Biochemist: The target is a bacterial DUF6922 domain-containing protein: MEQSDNMVSNFIEKFSPHLFWDTDRSKLDWTKHRSYIVERVLEYGLFSDWQLLRSRLSVTEIAKLAKQFRQLDTKTLAFISAISNTPKEEFRCYNTKQSNQPHWNF

The starting nanobody, numbered sequentially along its chain, is: EVQLVESGGGLVQAGESLRLSCAASGSISNVEAVGWYRQPPGKQREGVAAIYSRGRTQYAESVKGRFAISKANAKNTVYLQMNSLRPEDTAVYYCKVYLGGSEYWGQGTQVTVSS

Predicted structure:
């Protein structure tokens, strides 16, 4: 059986289960839900979850996805901005924080 | 390995408040997350709220602004304060602990909100 990049058997199942407390983890797909998974790892992941994410994506690729997130915690934004050498102003969530809108949506 | 016991459920009128408790058999200071879930009559269990190891919280949209999750590590207890209760909040409420990659569930407590 030929594997795709997103089907490296049980890849999503290797992430900490608390990341996906509000959804059915068995229905997540690495290609289809990549941005969602990246967001959860950045916001709530353990170091091991970050290492697992980095085994598939470069810091540059992670930052490219994170630029589109509407909301990120201040510490998370600082982290991804610093390690990717990407100014905070390039992230969509930075503009949201400059407005008086809440950080979090369930 | 972790045993969880929910309490604080009961019958209340719409608009009233309840506080649910989830007592753990061991330390919860280093758990990855604790969640509250509920199963309304005839429906599937759904997530309600979560509190992560560093204290950040998330809520289902249907309860945001009305419910508050908190954790008292010294008492090995997690709470769910439920304000402005509605009949649609009627459900069996369960707590769940994420620890060491495993998931542990409580037995549940019934909350019934009459109109």
């Amino acid at each position: 059986m030929e594997q795709s990049d997103n089907m490296v058997s049980n890849f999503i199942e290797k992430f900490s289960p608390h990341l996906f407390w509000d959804t059915d983890r068995s229905k997540l797909d690495w290609t289809k839900h990549r941005s969602y998974i990246v967001e959860r790892v950045l916001e709530y992941g353990l170091f091991s979850d970050w290492q697992l994410l980095r085994s598939r994506l470069s810091v540059t690729e992670i930052a490219k996805l994170a630029k589109q997130f509407r909301q990120l915690d201040t510490k998370t934004l600082a982290f991804i901005s610093a390690i990717s050498n990407t100014p905070k102003e390039e992230f969509r969530c930075y503009n949201t924080k400059q407005s008086n809108q809440p950080h979090w949506n369930f | 390995e972790v045993q969880l016991v929910e309490s604080g459920g009961g019958l209340v009128q719409a608009g009233e408040s309840l506080r649910l408790s989830c007592a753990a058999s061991g330390s919860i200071s280093n758990v990855e997350a604790v969640g509250w879930y509920r199963q309304p009559p005839g429906k599937q269990r759904e997530g309600v709220a979560a509190i992560y190891s560093r204290g950040r919280t998330q809520y289902a949209e249907s309860v945001k602004g009305r419910f508050a999750i908190s954790k008292a590590n010294a008492k090995n207890t997690v709470y769910l304060q439920m304000n402005s209760l509605r009949p649609e909040d009627t459900a069996v409420y369960y707590c769940k602990v994420y620890l060491g990659g495993s998931e542990y569930w409580g037995q549940g407590t019934q909350v019934t909100v009459s109109s």

Structural biologist: None of these binders has been made or assayed; structures and binding effects alike are predictions.

Biochemist: The first step is R56P/Y59R/G101S in the binder. What happens?

Structural biologist: In CDR2, R56 meets target E43 through a salt bridge and a backbone hydrogen bond, and lies against Y44 and D73. Binder Y59 has no lasting contact, and G101 in CDR3 grazes target P17. The variant is predicted to bind more tightly and becomes the incumbent, the design to beat. P56 keeps only target Y44, R59 brushes target W21, and S101 still grazes P17. These contacts don't explain the gain.

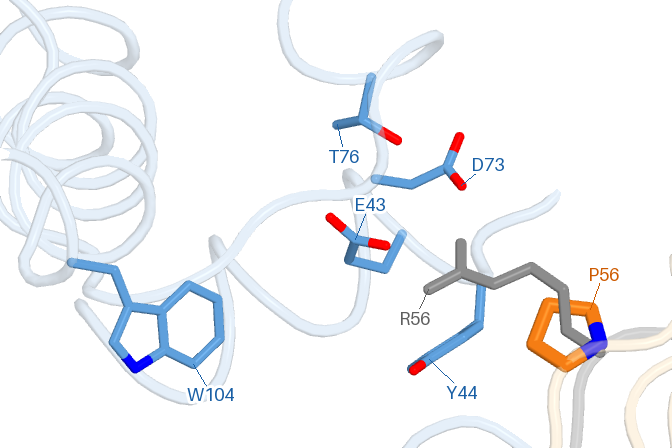
R56P near target E43, Y44 and D73, with the old side chain gray, the new orange and target residues blue. The close-ups each come from a single predicted structure, whose polar contacts are dashed; the description keeps to bonds found in a majority of the models.

Biochemist: What about Y52V/Y98L/E103H?

Structural biologist: Y52 in CDR2 touches target H18 and Y44 and hydrogen-bonds to W21. In CDR3, Y98 covers target P17, H18 and W21, and E103 rests on P17. Predicted binding is far weaker, with no reliable pose. Shrinking two aromatics may remove important packing, but no single substitution can be blamed.

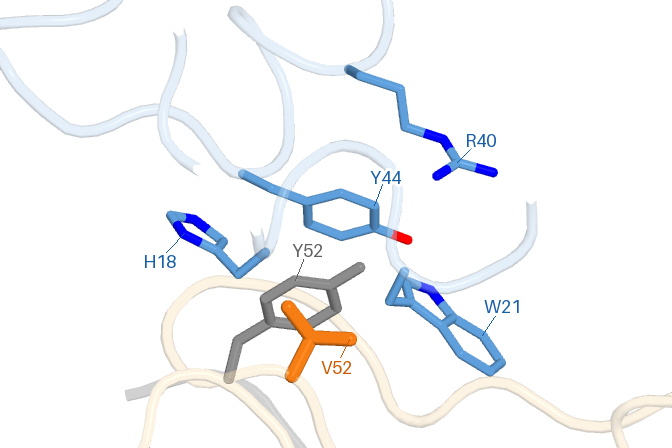
Y52V beside target H18, W21 and Y44.

Biochemist: And E103R alone, replacing that glutamate against target P17?

Structural biologist: It is predicted to bind far more weakly, and its placement is uncertain. Reversing the charge or lengthening the side chain may be responsible; the proline contact alone doesn't explain it.

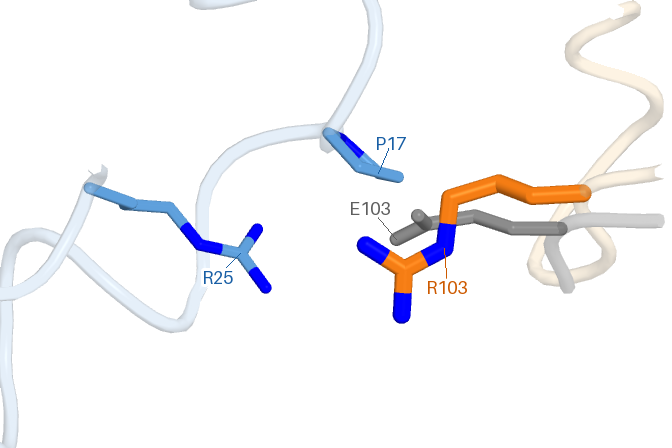
E103R near target P17 and R25.

Biochemist: Y52V/S101I changes the tyrosine on target H18, W21 and Y44, and the serine grazing P17. How does it fare?

Structural biologist: Predicted binding is weaker. V52 touches target W21 and Y44 but loses H18 and the hydrogen bond, while I101 only skims P17. Binder Q58 gains a hydrogen bond to target Y44. Valine may be too short, though isoleucine could also contribute.

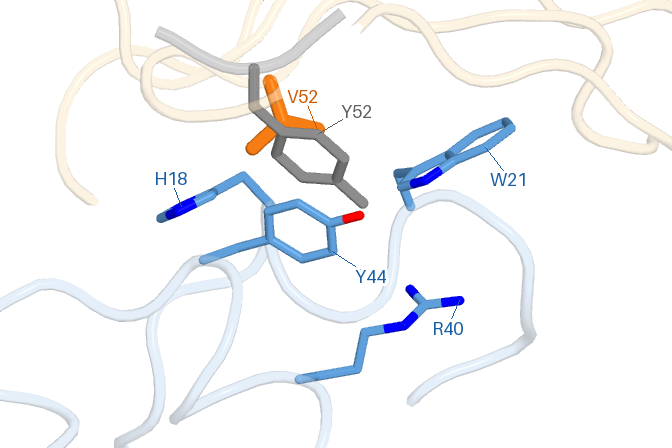
Y52V among target H18, W21, R40 and Y44.

Biochemist: What does R54L/Y98W do?

Structural biologist: R54 in CDR2 hydrogen-bonds to the target's E43 backbone, and Y98 spans target P17, H18 and W21. The pair gives much weaker predicted binding and no dependable pose. Leucine's side chain cannot donate that bond, and tryptophan may not fit the tyrosine's space.

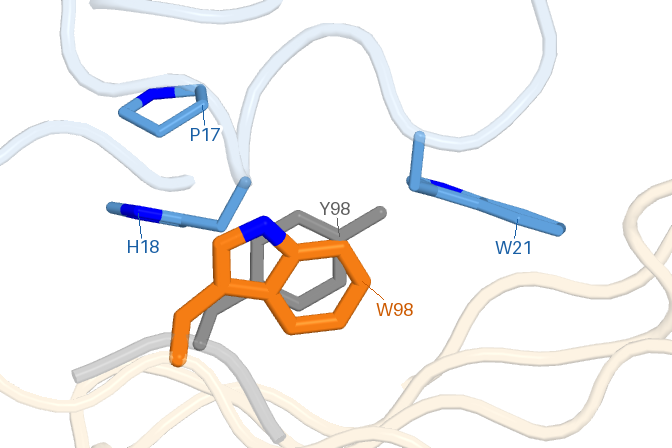
Y98W beside target P17, H18 and W21.

Biochemist: And E32H/Q58V?

Structural biologist: E32 in CDR1 lies against target H18 and L46. Q58 in CDR2 touches target W21 and Y44, hydrogen-bonding to the former. This variant is predicted to bind far more weakly, without a clear docking position. Valine lacks glutamine's reach and amide, which may matter, but its effect can't be separated from histidine's.

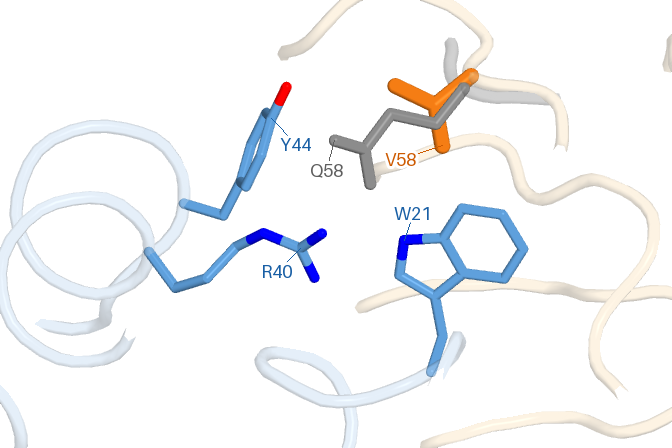
Q58V near target W21, R40 and Y44.

Biochemist: P56M/Q58F/S101F replaces the proline on target Y44, that same glutamine, and the serine near target P17. What follows?

Structural biologist: Predicted binding is far weaker, and no trustworthy complex emerges. Three larger hydrophobic side chains may crowd the interface, and phenylalanine cannot keep glutamine's hydrogen bond.

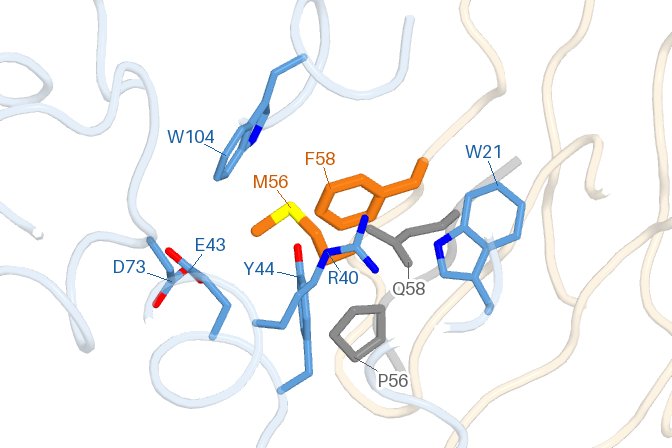
Q58F/P56M with target W21, E43, Y44 and D73.

Biochemist: What about Y52L/P56R?

Structural biologist: Both old residues touch target Y44, and the tyrosine also contacts H18 and hydrogen-bonds to W21. The variant is predicted to bind more tightly and becomes the incumbent. L52 nestles against all three. The restored R56 touches target Y44, forms salt bridges with E43 and D73, and bonds to E43's backbone. Binder R54 gains a salt bridge to target D73, and Q58 a hydrogen bond to Y44. Leucine plausibly suits the aromatic patch and arginine the acidic one, though their shares are unknown.

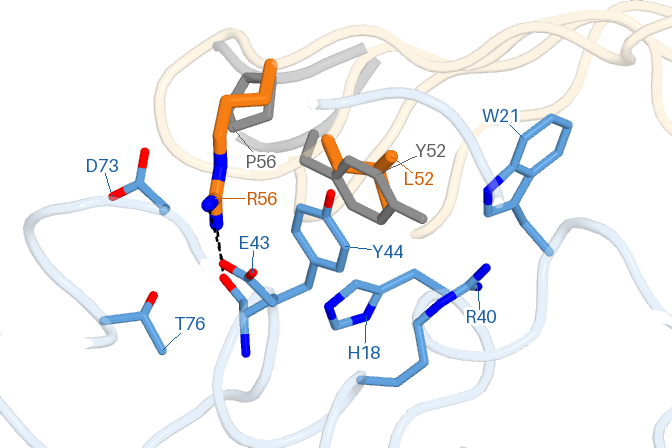
Y52L/P56R with target H18, W21, E43, Y44 and D73.

Biochemist: E32L/Y98V changes the glutamate on target H18 and L46, and the tyrosine over P17, H18 and W21. How does it compare?

Structural biologist: It is predicted to bind much more weakly, with the pose unresolved. Valine probably cannot cover what the ring covers, although leucine's part is unknown.

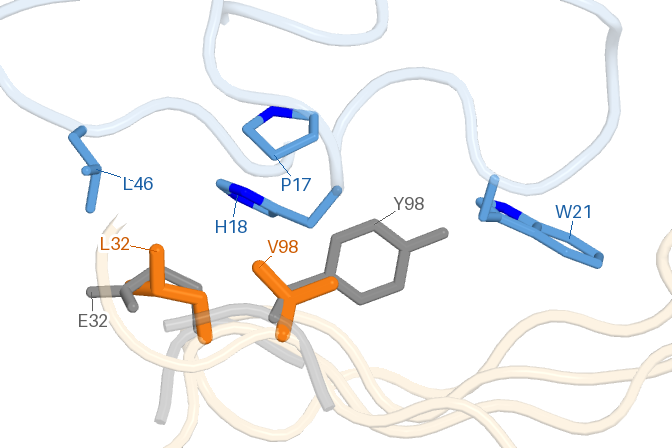
Y98V/E32L beside target P17, H18, W21 and L46.

Biochemist: And R54K, where arginine holds target D73 and the E43 backbone?

Structural biologist: Predicted binding is weaker. Lysine keeps the charge but makes no persistent target contact. That suggests arginine's reach and forked hydrogen-bonding group matter beyond charge.

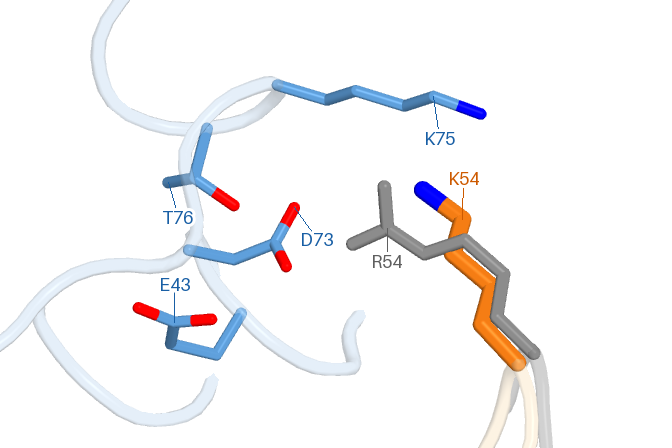
R54K near target E43, D73 and K75.

Biochemist: What does S101W do to the position that only grazes target P17?

Structural biologist: The variant is predicted to bind far more weakly. Yet W101 spreads across target K14, F15, S16 and P17, and binder S53 gains packing and a backbone hydrogen bond with target Y44. The contacts don't explain the loss; perhaps the bulk strains CDR3.

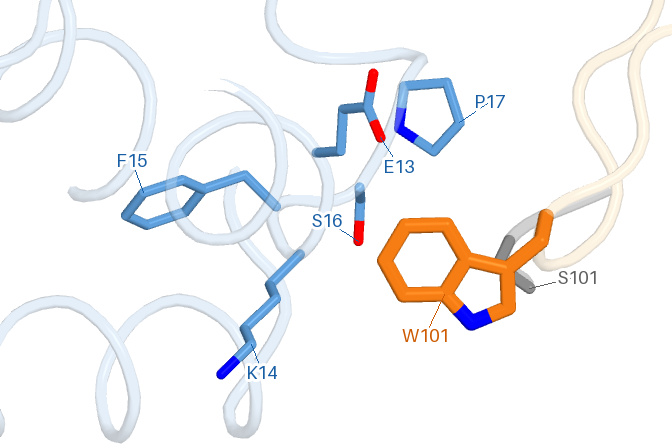
S101W alongside target K14, F15, S16 and P17.

Biochemist: R54W/Y98S replaces the arginine on target E43 and D73, and the tyrosine on P17, H18 and W21. What is the result?

Structural biologist: Much weaker predicted binding, with no convincing placement. Tryptophan cannot form the salt bridge and serine offers little packing surface, so either could be responsible.

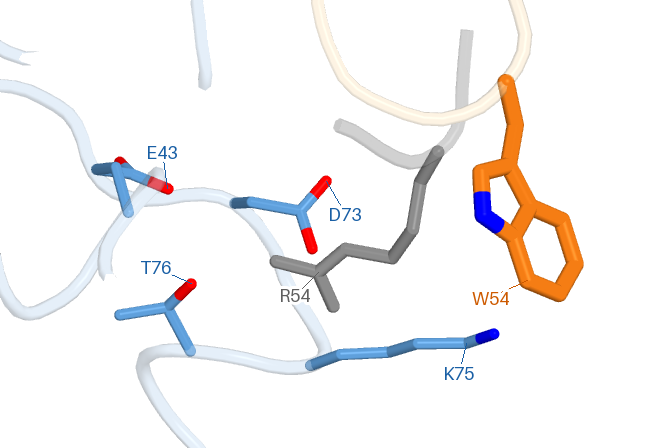
R54W laid onto the earlier design's pose, near target E43 and D73.

Biochemist: And A50Q?

Structural biologist: A50 in CDR2 sits against target W21. With glutamine, the nanobody is predicted to bind more weakly. Q50 keeps that contact and hydrogen-bonds to the target's H18 backbone, but the pose shifts. Binder L52 leaves W21, and binder R54 and R56 lose their salt bridges to target D73. Making room for glutamine seems to cost more than its bond returns.

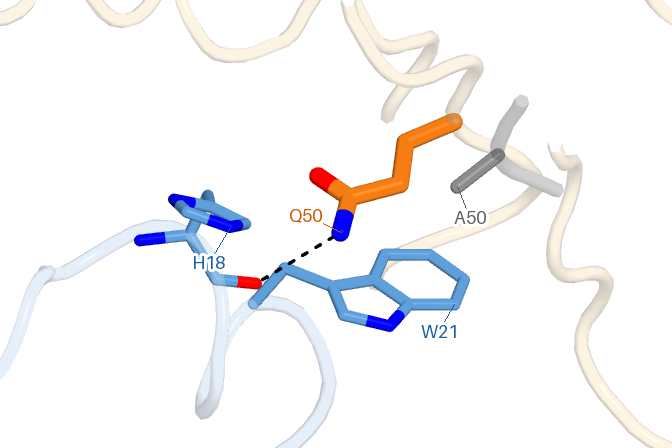
A50Q beside target H18 and W21.

Biochemist: How about R56Y/Y98H/G100Y?

Structural biologist: R56 engages target E43, Y44 and D73, Y98 covers target P17, H18 and W21, and G100 in CDR3 skims P17. Predicted binding is far weaker, and the arrangement is uncertain. Lost salt bridges, a smaller ring and reduced loop flexibility are all possible causes.

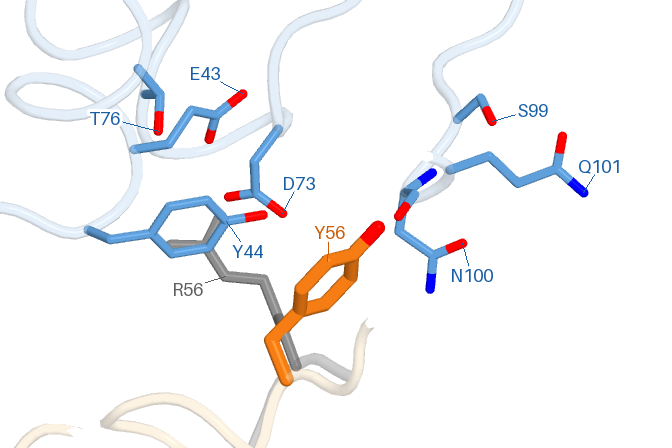
R56Y laid onto the earlier design's pose, near target E43, Y44 and D73.

Biochemist: What happens with E32D/R54G/Q58R?

Structural biologist: E32 touches target H18 and L46, R54 holds target E43 and D73, and Q58 hydrogen-bonds to target W21 and Y44. The variant is predicted to bind more weakly. D32 keeps only H18, and G54 has no stable contact. R58 gains a salt bridge to E43 but drops the W21 hydrogen bond. Binder E103 pairs with target R25, while binder L52 and R56 lose W21 and Y44, respectively. The new charge pairs apparently don't offset the losses.

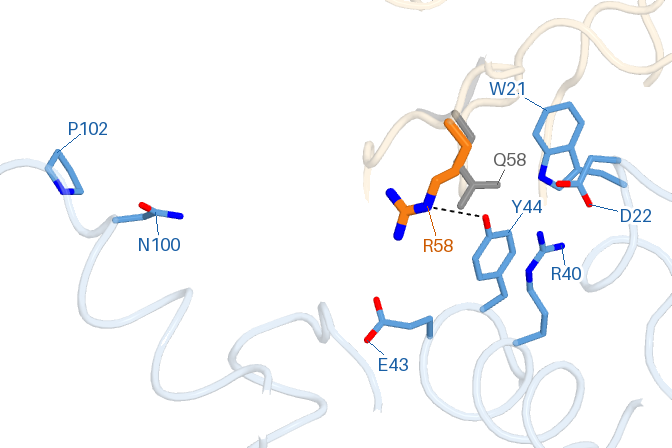
Q58R among target W21, E43 and Y44.

Biochemist: And A50V, at the alanine against target W21?

Structural biologist: Predicted binding is weaker. Valine still touches W21, but binder L52 no longer does, suggesting that the added branches disturb neighboring packing.

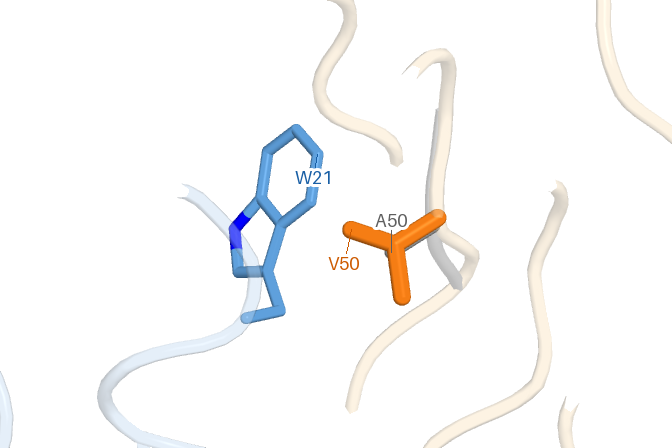
A50V beside target W21.

Biochemist: What about A50S at that same contact?

Structural biologist: That variant is predicted to bind far more weakly. Serine touches and hydrogen-bonds to target W21, and binder E103 pairs with target R25. However, binder L52 loses W21, and R54 loses its salt bridge to target D73. Since serine is small, polarity probably matters here as well as size.

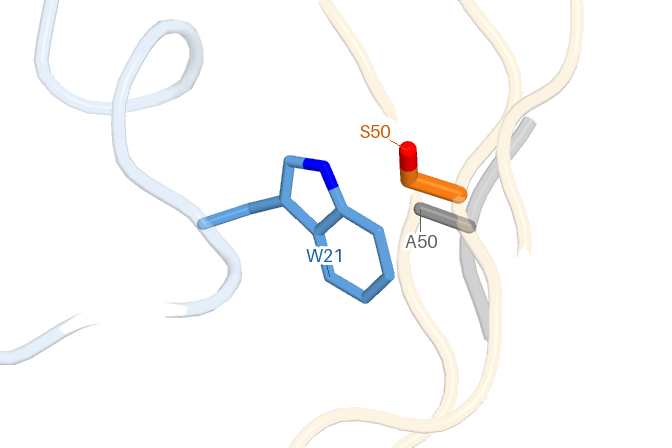
A50S beside target W21.

Biochemist: And E32T, replacing the glutamate on target H18 and L46?

Structural biologist: Predicted binding is stronger, making this the incumbent. T32 keeps both contacts, and binder S53 now leans on target Y44. A compact, uncharged side chain may suit the hydrophobic L46 better than a carboxylate does.

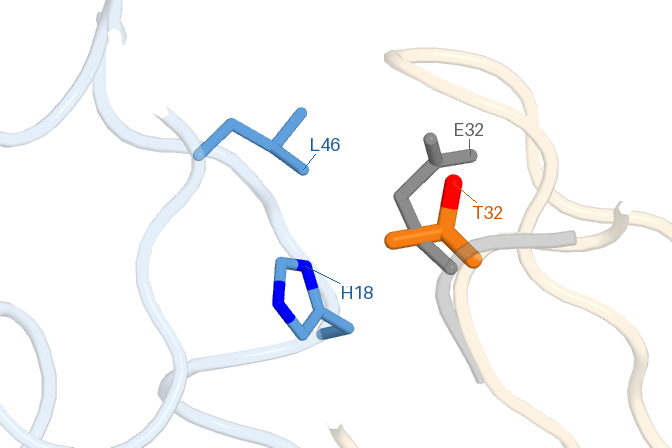
E32T beside target H18 and L46.

Biochemist: Which design is best overall?

Structural biologist: This incumbent, with E32T/Y52L/Y59R/G101S and its original R56 restored, is predicted to bind far more tightly than the start, with a confidently modelled interface: EVQLVESGGGLVQAGESLRLSCAASGSISNVTAVGWYRQPPGKQREGVAAILSRGRTQRAESVKGRFAISKANAKNTVYLQMNSLRPEDTAVYYCKVYLGSSEYWGQGTQVTVSS

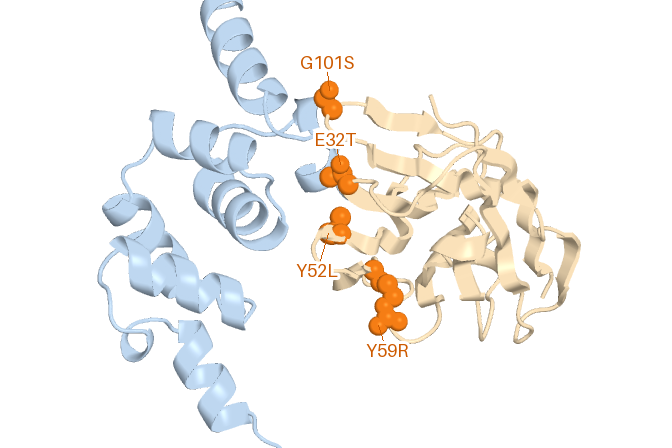
The final complex, with the target pale blue, the binder pale orange and side chains that differ from the start as orange spheres.

Biochemist: So what does this target want from a binder?

Structural biologist: The predictions favor close packing around target P17, H18, W21 and Y44. On the binder, that means a small, nonpolar A50, leucine at 52, a hydrogen-bonding Q58 and probably Y98, though the last three change only alongside other substitutions. Binder A33, framework Y37 and S53 also contact this patch but are never varied. Beside it, the predictions favor arginines at 54 and 56 facing target E43 and D73, and threonine at 32 against target H18 and L46.

They disfavor larger or polar residues at binder position 50, lysine at 54, tryptophan at 101 and arginine in place of E103. Above all, they favor preserving the packing on target W21 and the salt bridges to D73 over adding contacts that displace them.